Target, DUF7644 domain-containing protein: MNKFKKWFNKKILGNINSVYKVTYKYTTQSGREEDLVIRVIESNTVKAKYKADDLVMSKIAYKDNIKFVNIREE

Starting nanobody, numbered sequentially along the chain: QVQLQESGGGLVQAGGSLTLSCAVSGLTRSLLAFGWFRQAPGKEREFVAAILSGGGSTYYTDSVKGRFTISRDNAKNTVFLQMNSLKPEDTAVYYCAASYYFIGTSSRPGSPMDYWGQGTQVTVSS

Here is the predicted structure of the unmutated complex.
Amino acid sequence: MNKFKKWFNKKILGNINSVYKVTYKYTTQSGREEDLVIRVIESNTVKAKYKADDLVMSKIAYKDNIKFVNIREE
Amino acid sequence: QVQLQESGGGLVQAGGSLTLSCAVSGLTRSLLAFGWFRQAPGKEREFVAAILSGGGSTYYTDSVKGRFTISRDNAKNTVFLQMNSLKPEDTAVYYCAASYYFIGTSSRPGSPMDYWGQGTQVTVSS
Repeated sequence: MNKFKKWFNKKILGNINSVYKVTYKYTTQSGREEDLVIRVIESNTVKAKYKADDLVMSKIAYKDNIKFVNIREE
Repeated sequence: QVQLQESGGGLVQAGGSLTLSCAVSGLTRSLLAFGWFRQAPGKEREFVAAILSGGGSTYYTDSVKGRFTISRDNAKNTVFLQMNSLKPEDTAVYYCAASYYFIGTSSRPGSPMDYWGQGTQVTVSS
């Protein structure tokens, strides 16, 4: 794919996605503190953070004391 | 719709090797993770290995590190699990799985998953 097509897909169509690593800290049921890492495919950091937050709410059974730490494009 | 079909299971002697395959159909470009899980009789299904799209990063449960290798052939839409130095404790039904995301902690990598295969039996005799 030439450079113009890559630029067009990213800027105009929004078709280029990346893997985002979203890290939270949480306390396990045993009281240990662990990193919770969620990886998602999205087109930008804002959308990736929203998707990760939604996954925390919908997929994580133990949610107390979950705190966002950081997000990185990988 | 995404569908997963495992193959390559069977009976093998301890110390032997086996390659599992997972044919992926109905694939969408948004799938992030492919993995292998296993379930021994009377036990809960456990994570074995995962491979991420894009960067090819891999993850393994501690008991299989150095012995099992997950890989992917994008051209054939196939995920593999190479199992070497097999032990009787590896006896289980092995499931292929895939997901739009990859969630884990240091204690529980790679769960939950969106799509699951039907499983293939691996039996390691002593």

All structures and binding effects here are model predictions, and experiments might show otherwise.

## Candidate 1: L31M

Next to the starting design, the first incumbent, the L31M variant is predicted to bind the target about equally well. Leu31 in CDR1 only grazes target Ile41, and methionine does the same. Exchanging hydrophobic side chains probably matters little at so marginal a contact. Leu31 stays.

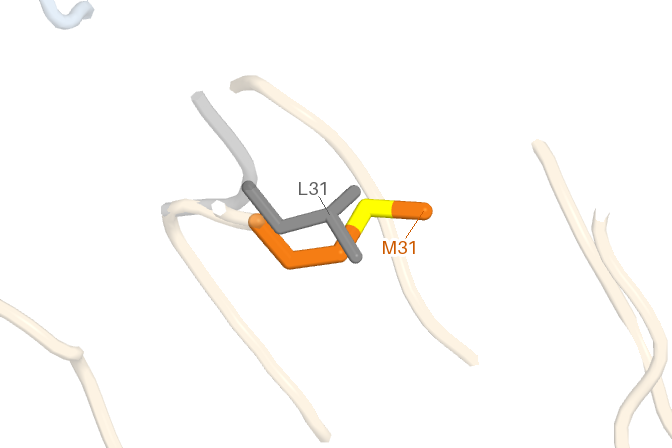
L31M, with the old side chain gray and the new one orange; target residues, blue in close-ups, are too distant to be drawn here. Here and below, any dashes link polar atoms that lie close in one sampled model; the discussion ignores those that don't recur across predictions.

## Candidate 2: Y101I

Consider Y101I, which greatly worsens predicted binding. Tyr101 in CDR3 rests against Leu55 on a target helix, whereas the isoleucine variant cannot be placed reliably on the target. A shorter, branched side chain may be unable to cover the surface that the ring reaches. Tyr101 is kept.

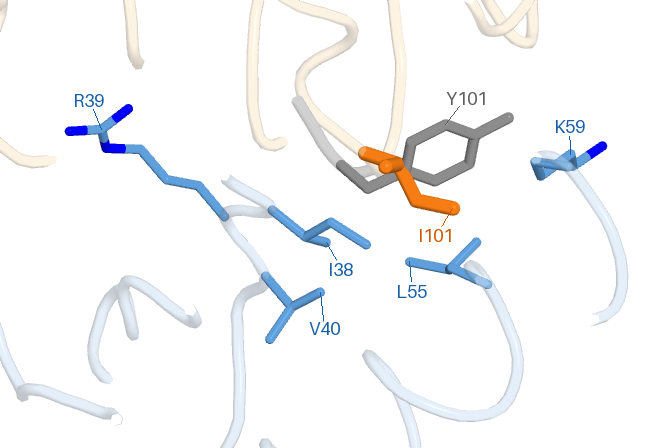
Y101I laid onto the incumbent's pose, with target Ile38, Arg39, Val40, Leu55 and Lys59.

## Candidate 3: I103W

The model suggests that I103W leaves affinity for the target far lower than before. Ile103 in CDR3 lies against both Ile38 on a target strand and Lys59 on the target helix. With tryptophan, no dependable binding geometry emerges, plausibly because the indole is too bulky for the space where strand and helix meet. The incumbent stands.

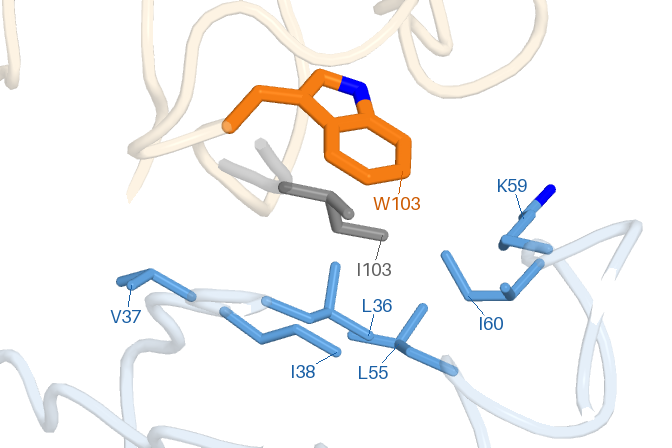
I103W laid onto the incumbent's pose, with target residues including Ile38, Leu55, Lys59 and Ile60.

## Candidate 4: L32V

If the binder undergoes L32V, its complex with the target is predicted to form less readily. Leu32 in CDR1 nestles among target Val19, Arg39, Val40 and Ile41, and the valine variant's placement is uncertain. Valine is shorter and branches closer to the backbone, either of which could spoil the fit to this largely hydrophobic patch. Leu32 remains.

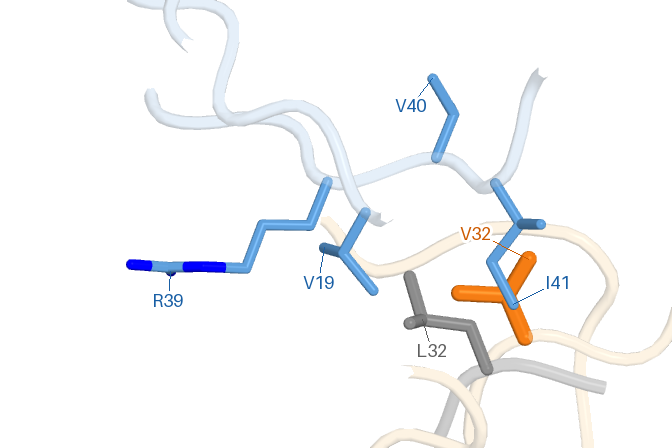
L32V beside target Val19, Arg39, Val40 and Ile41.

## Candidate 5: S30K

Note that S30K is expected to leave the strength of the complex essentially unchanged. Serine and lysine at this CDR1 position both just brush target Ile41. The added charge finds no partner and presumably stays in solvent, so the substitution is not adopted.

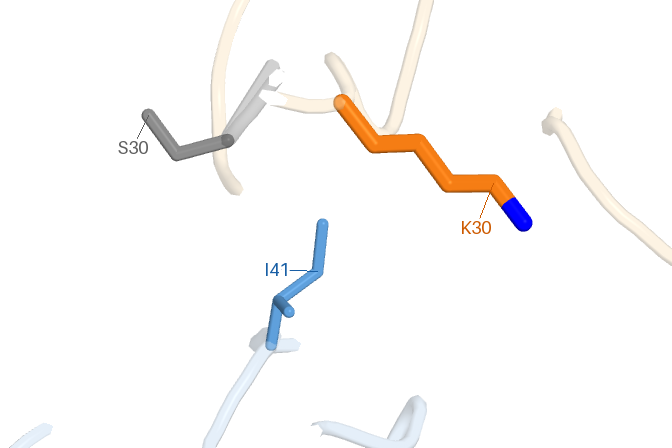
S30K near target Ile41.

## Candidate 6: S106W

Next to the incumbent, the S106W variant binds far worse in the model. Ser106 in CDR3 makes only glancing contact with target Glu34 and Asp35, yet tryptophan leaves the complex without a well-defined arrangement. The old contacts do not explain so large a loss, though a big ring may simply lack room here. Ser106 stays.

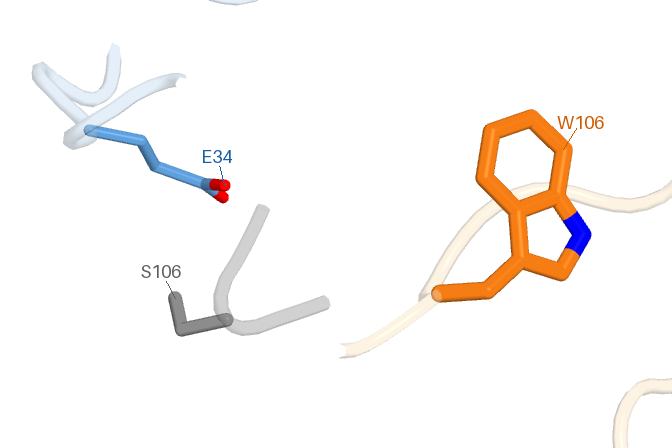
S106W laid onto the incumbent's pose, near target Glu34.

## Candidate 7: Y101M

Consider Y101M, which sharply worsens computed binding. Where the binder's tyrosine leans on target Leu55, methionine yields no trustworthy placement. Both a branched and a flexible hydrophobic replacement have now fared badly, suggesting that the position needs something particular to tyrosine, perhaps its flat ring. The incumbent is retained.

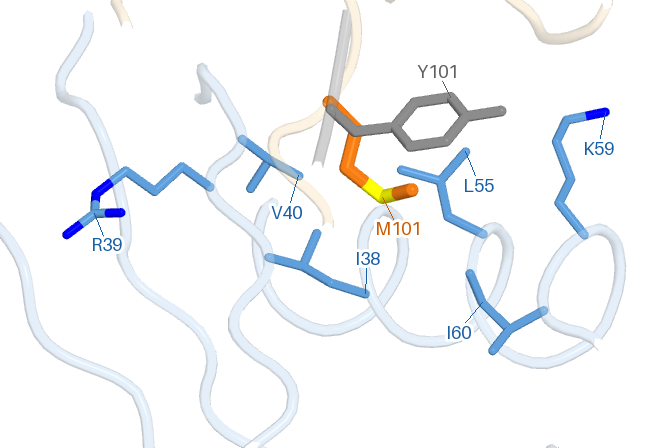
Y101M with target residues including Val40, Leu55 and Lys59.

## Candidate 8: Y59E

The model suggests that Y59E leaves affinity much lower than before. Tyr59 in CDR2 hydrogen-bonds to target Arg39. Glutamate might seem a natural partner for arginine, but the variant cannot be positioned with confidence. The shorter side chain may not reach, or the binder may depend on the ring for its local structure. Tyr59 is kept.

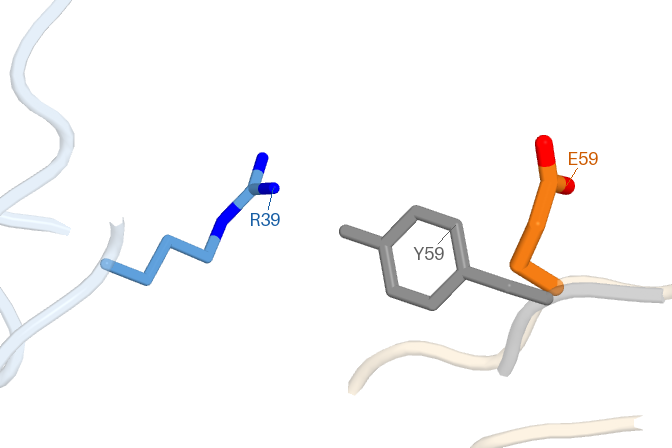
Y59E laid onto the incumbent's pose, near target Arg39.

## Candidate 9: S106P

If the binder undergoes S106P, the complex is expected to form about as readily. Proline settles against target Glu34, which serine only skims, while the hydrogen bond from binder Tyr59 to target Arg39 disappears. The gain and loss may offset each other, or both may be minor. The incumbent keeps its serine.

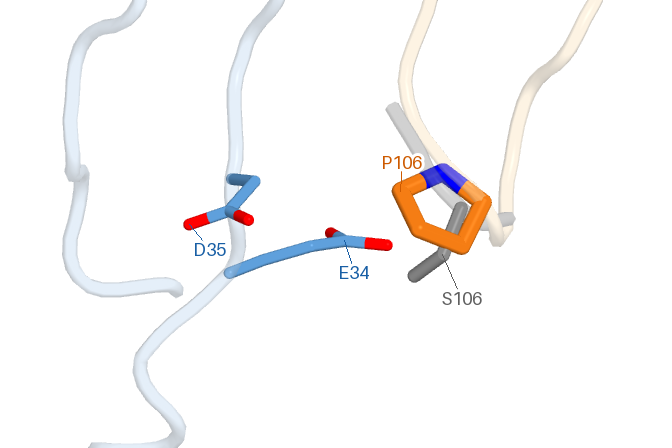
S106P beside target Glu34 and Asp35.

## Candidate 10: F102W

Note that F102W is expected to strengthen the complex. Both residues at this CDR3 position form a main-chain hydrogen bond with the backbone of target Arg39. The contacts change elsewhere: target Lys59 loses its packing with binder Pro112 and gains a salt bridge to binder Asp114. The larger ring may shift the loop in a way that favors this charge pair. The variant becomes the incumbent.

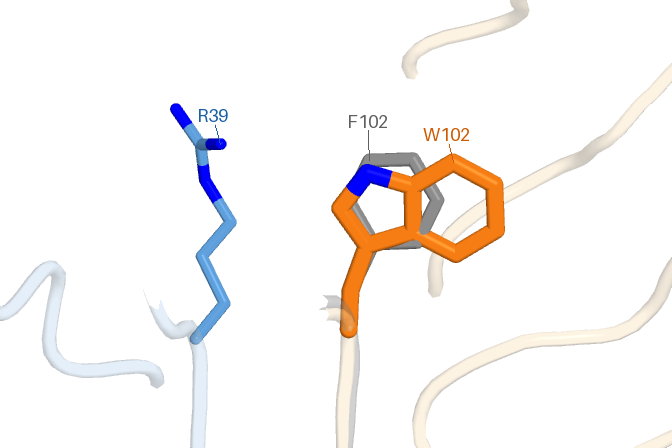
F102W beside target Arg39.

## Candidate 11: G104E

Next to the incumbent, the G104E variant is predicted to bind far better. Gly104 in CDR3 offers only a hydrogen bond between its backbone and that of target Val37. Glutamate preserves this bond, lays its side chain against the same valine and forms a salt bridge with target Arg39. It seems well matched to a strand that displays a hydrophobic group beside a positive charge. G104E is carried forward with F102W.

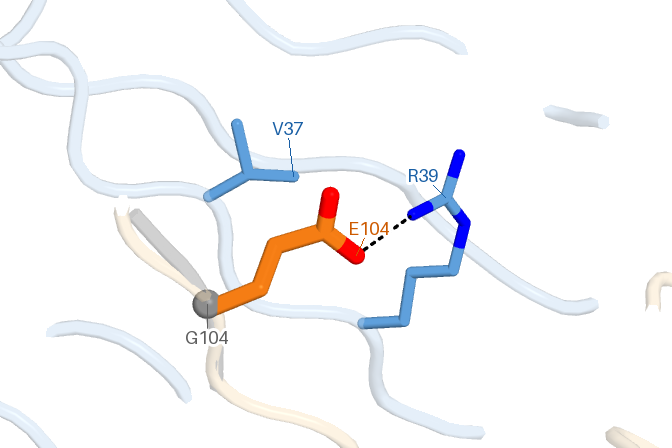
G104E with target Val37 and Arg39.

## Candidate 12: P112G

Consider P112G, which worsens modelled binding. Pro112 in CDR3 has no consistent target contact in the incumbent. Glycine lightly touches target Lys59, and binder Tyr101 gains a hydrogen bond to that lysine, so the contacts do not account for the decline. Proline's rigidity may help hold the loop in its binding shape, and it is retained.

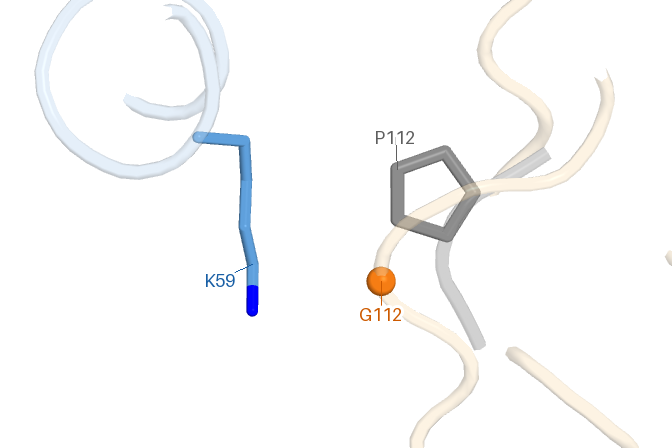
P112G near target Lys59.

## Candidate 13: G54R

The model suggests that G54R leaves affinity higher than before. Gly54 in CDR2 scarcely reaches target Val19. Arginine stretches across target Val19 and Ile41 and hydrogen-bonds to the backbone of target Asn17, apparently using both its aliphatic stem and its polar tip. This seems to outweigh the loss of packing between binder Leu32 and target Val19. G54R joins the incumbent.

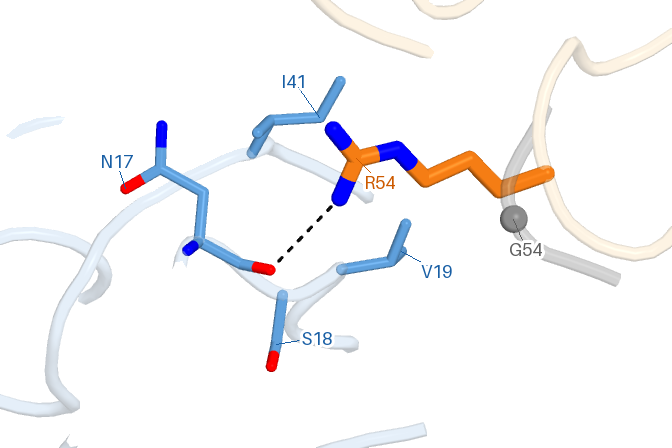
G54R with target Asn17, Ser18, Val19 and Ile41.

## Candidate 14: Y59L

If the binder undergoes Y59L, the complex is predicted to form less readily. By now binder Tyr59 only grazes target Arg39, and leucine makes no lasting contact. Binder Leu32 regains target Val19, while binder Thr105 loses its packing against target Tyr26. Taken with Y59E, this hints that the tyrosine matters more for supporting the binding loops than for its own hydrogen bond. Tyr59 stays.

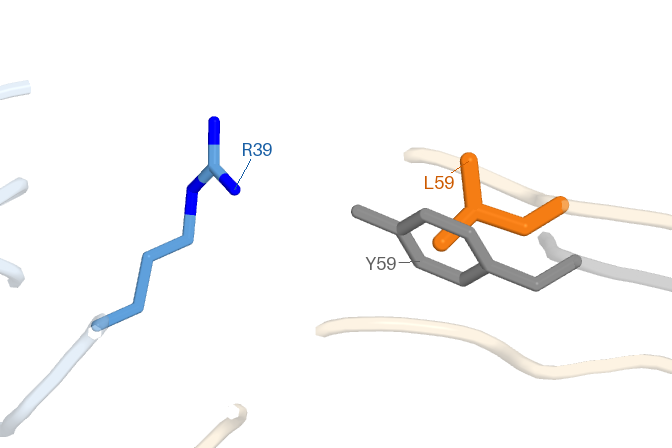
Y59L near target Arg39.

## Candidate 15: E104K

Note that E104K is expected to weaken the complex. Lysine keeps the backbone hydrogen bond to target Val37 but gives up both the packing against it and the salt bridge to target Arg39. It also brings a positive charge near that arginine. The result supports the inference that glutamate's side-chain contacts drive its benefit, and Glu104 remains.

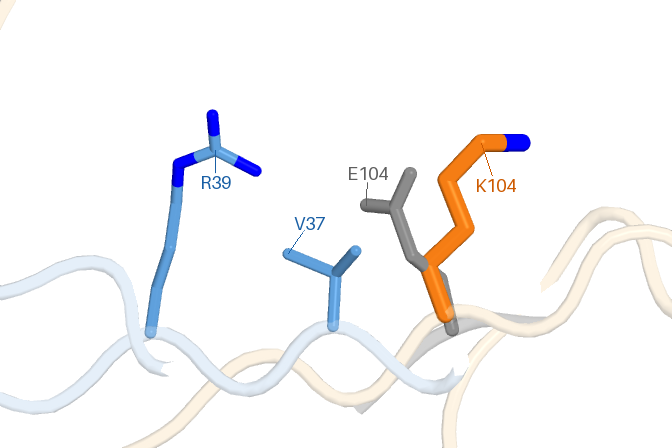
E104K with target Val37 and Arg39.

## Candidate 16: L32I

Next to the incumbent, the L32I variant is computed to bind far worse. Isoleucine retains leucine's contacts with target Arg39, Val40 and Ile41 and even adds Val19, so lost contacts are not the explanation. Both isoleucine and valine branch at the beta carbon, which may strain the CDR1 backbone or crowd its neighbors. Leu32 is kept.

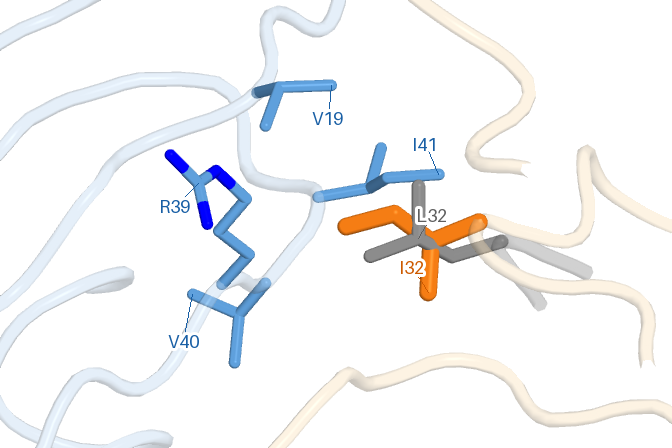
L32I beside target Val19, Arg39, Val40 and Ile41.

## The final design

The best design overall carries G54R+F102W+G104E: QVQLQESGGGLVQAGGSLTLSCAVSGLTRSLLAFGWFRQAPGKEREFVAAILSRGGSTYYTDSVKGRFTISRDNAKNTVFLQMNSLKPEDTAVYYCAASYYWIETSSRPGSPMDYWGQGTQVTVSS

It is predicted to bind far better than the starting nanobody, and its interface is modelled with confidence.

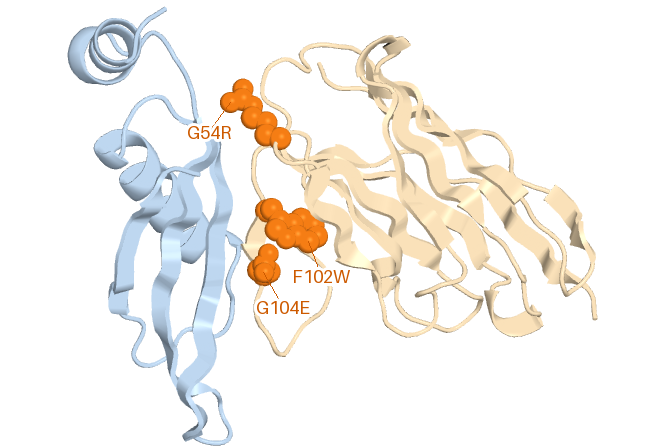
The whole final complex, with the target pale blue, the binder pale orange and the side chains of G54R+F102W+G104E as orange spheres.

## What this target wants

The predictions favor a CDR3 that pairs with the target's strand, through backbone hydrogen bonds from binder positions 102 and 104 to target Arg39 and Val37, respectively. Tryptophan is preferred to phenylalanine at 102, and glutamate at 104 gives the largest predicted gain. Binder Tyr101 and Ile103 supply an aromatic ring and a compact hydrophobic group against the target helix.

On the target patch around Val19 and Ile41, the model favors leucine at binder position 32 and the long reach of arginine at 54. It also favors keeping binder Tyr59 and Pro112, probably as structural supports.

Binder Thr105 packs against target Tyr26 and Leu36, binder Thr105 and Ser107 hydrogen-bond to target Glu34, and binder Asp114 pairs with target Lys59, although no substitution tests these positions.

The predictions argue against beta-branched residues at binder position 32, non-aromatic replacements at 59 and 101, tryptophan's bulk at 103 and 106, a positive charge at 104 and glycine at 112. S30K, L31M and S106P appear tolerated but offer no predicted gain.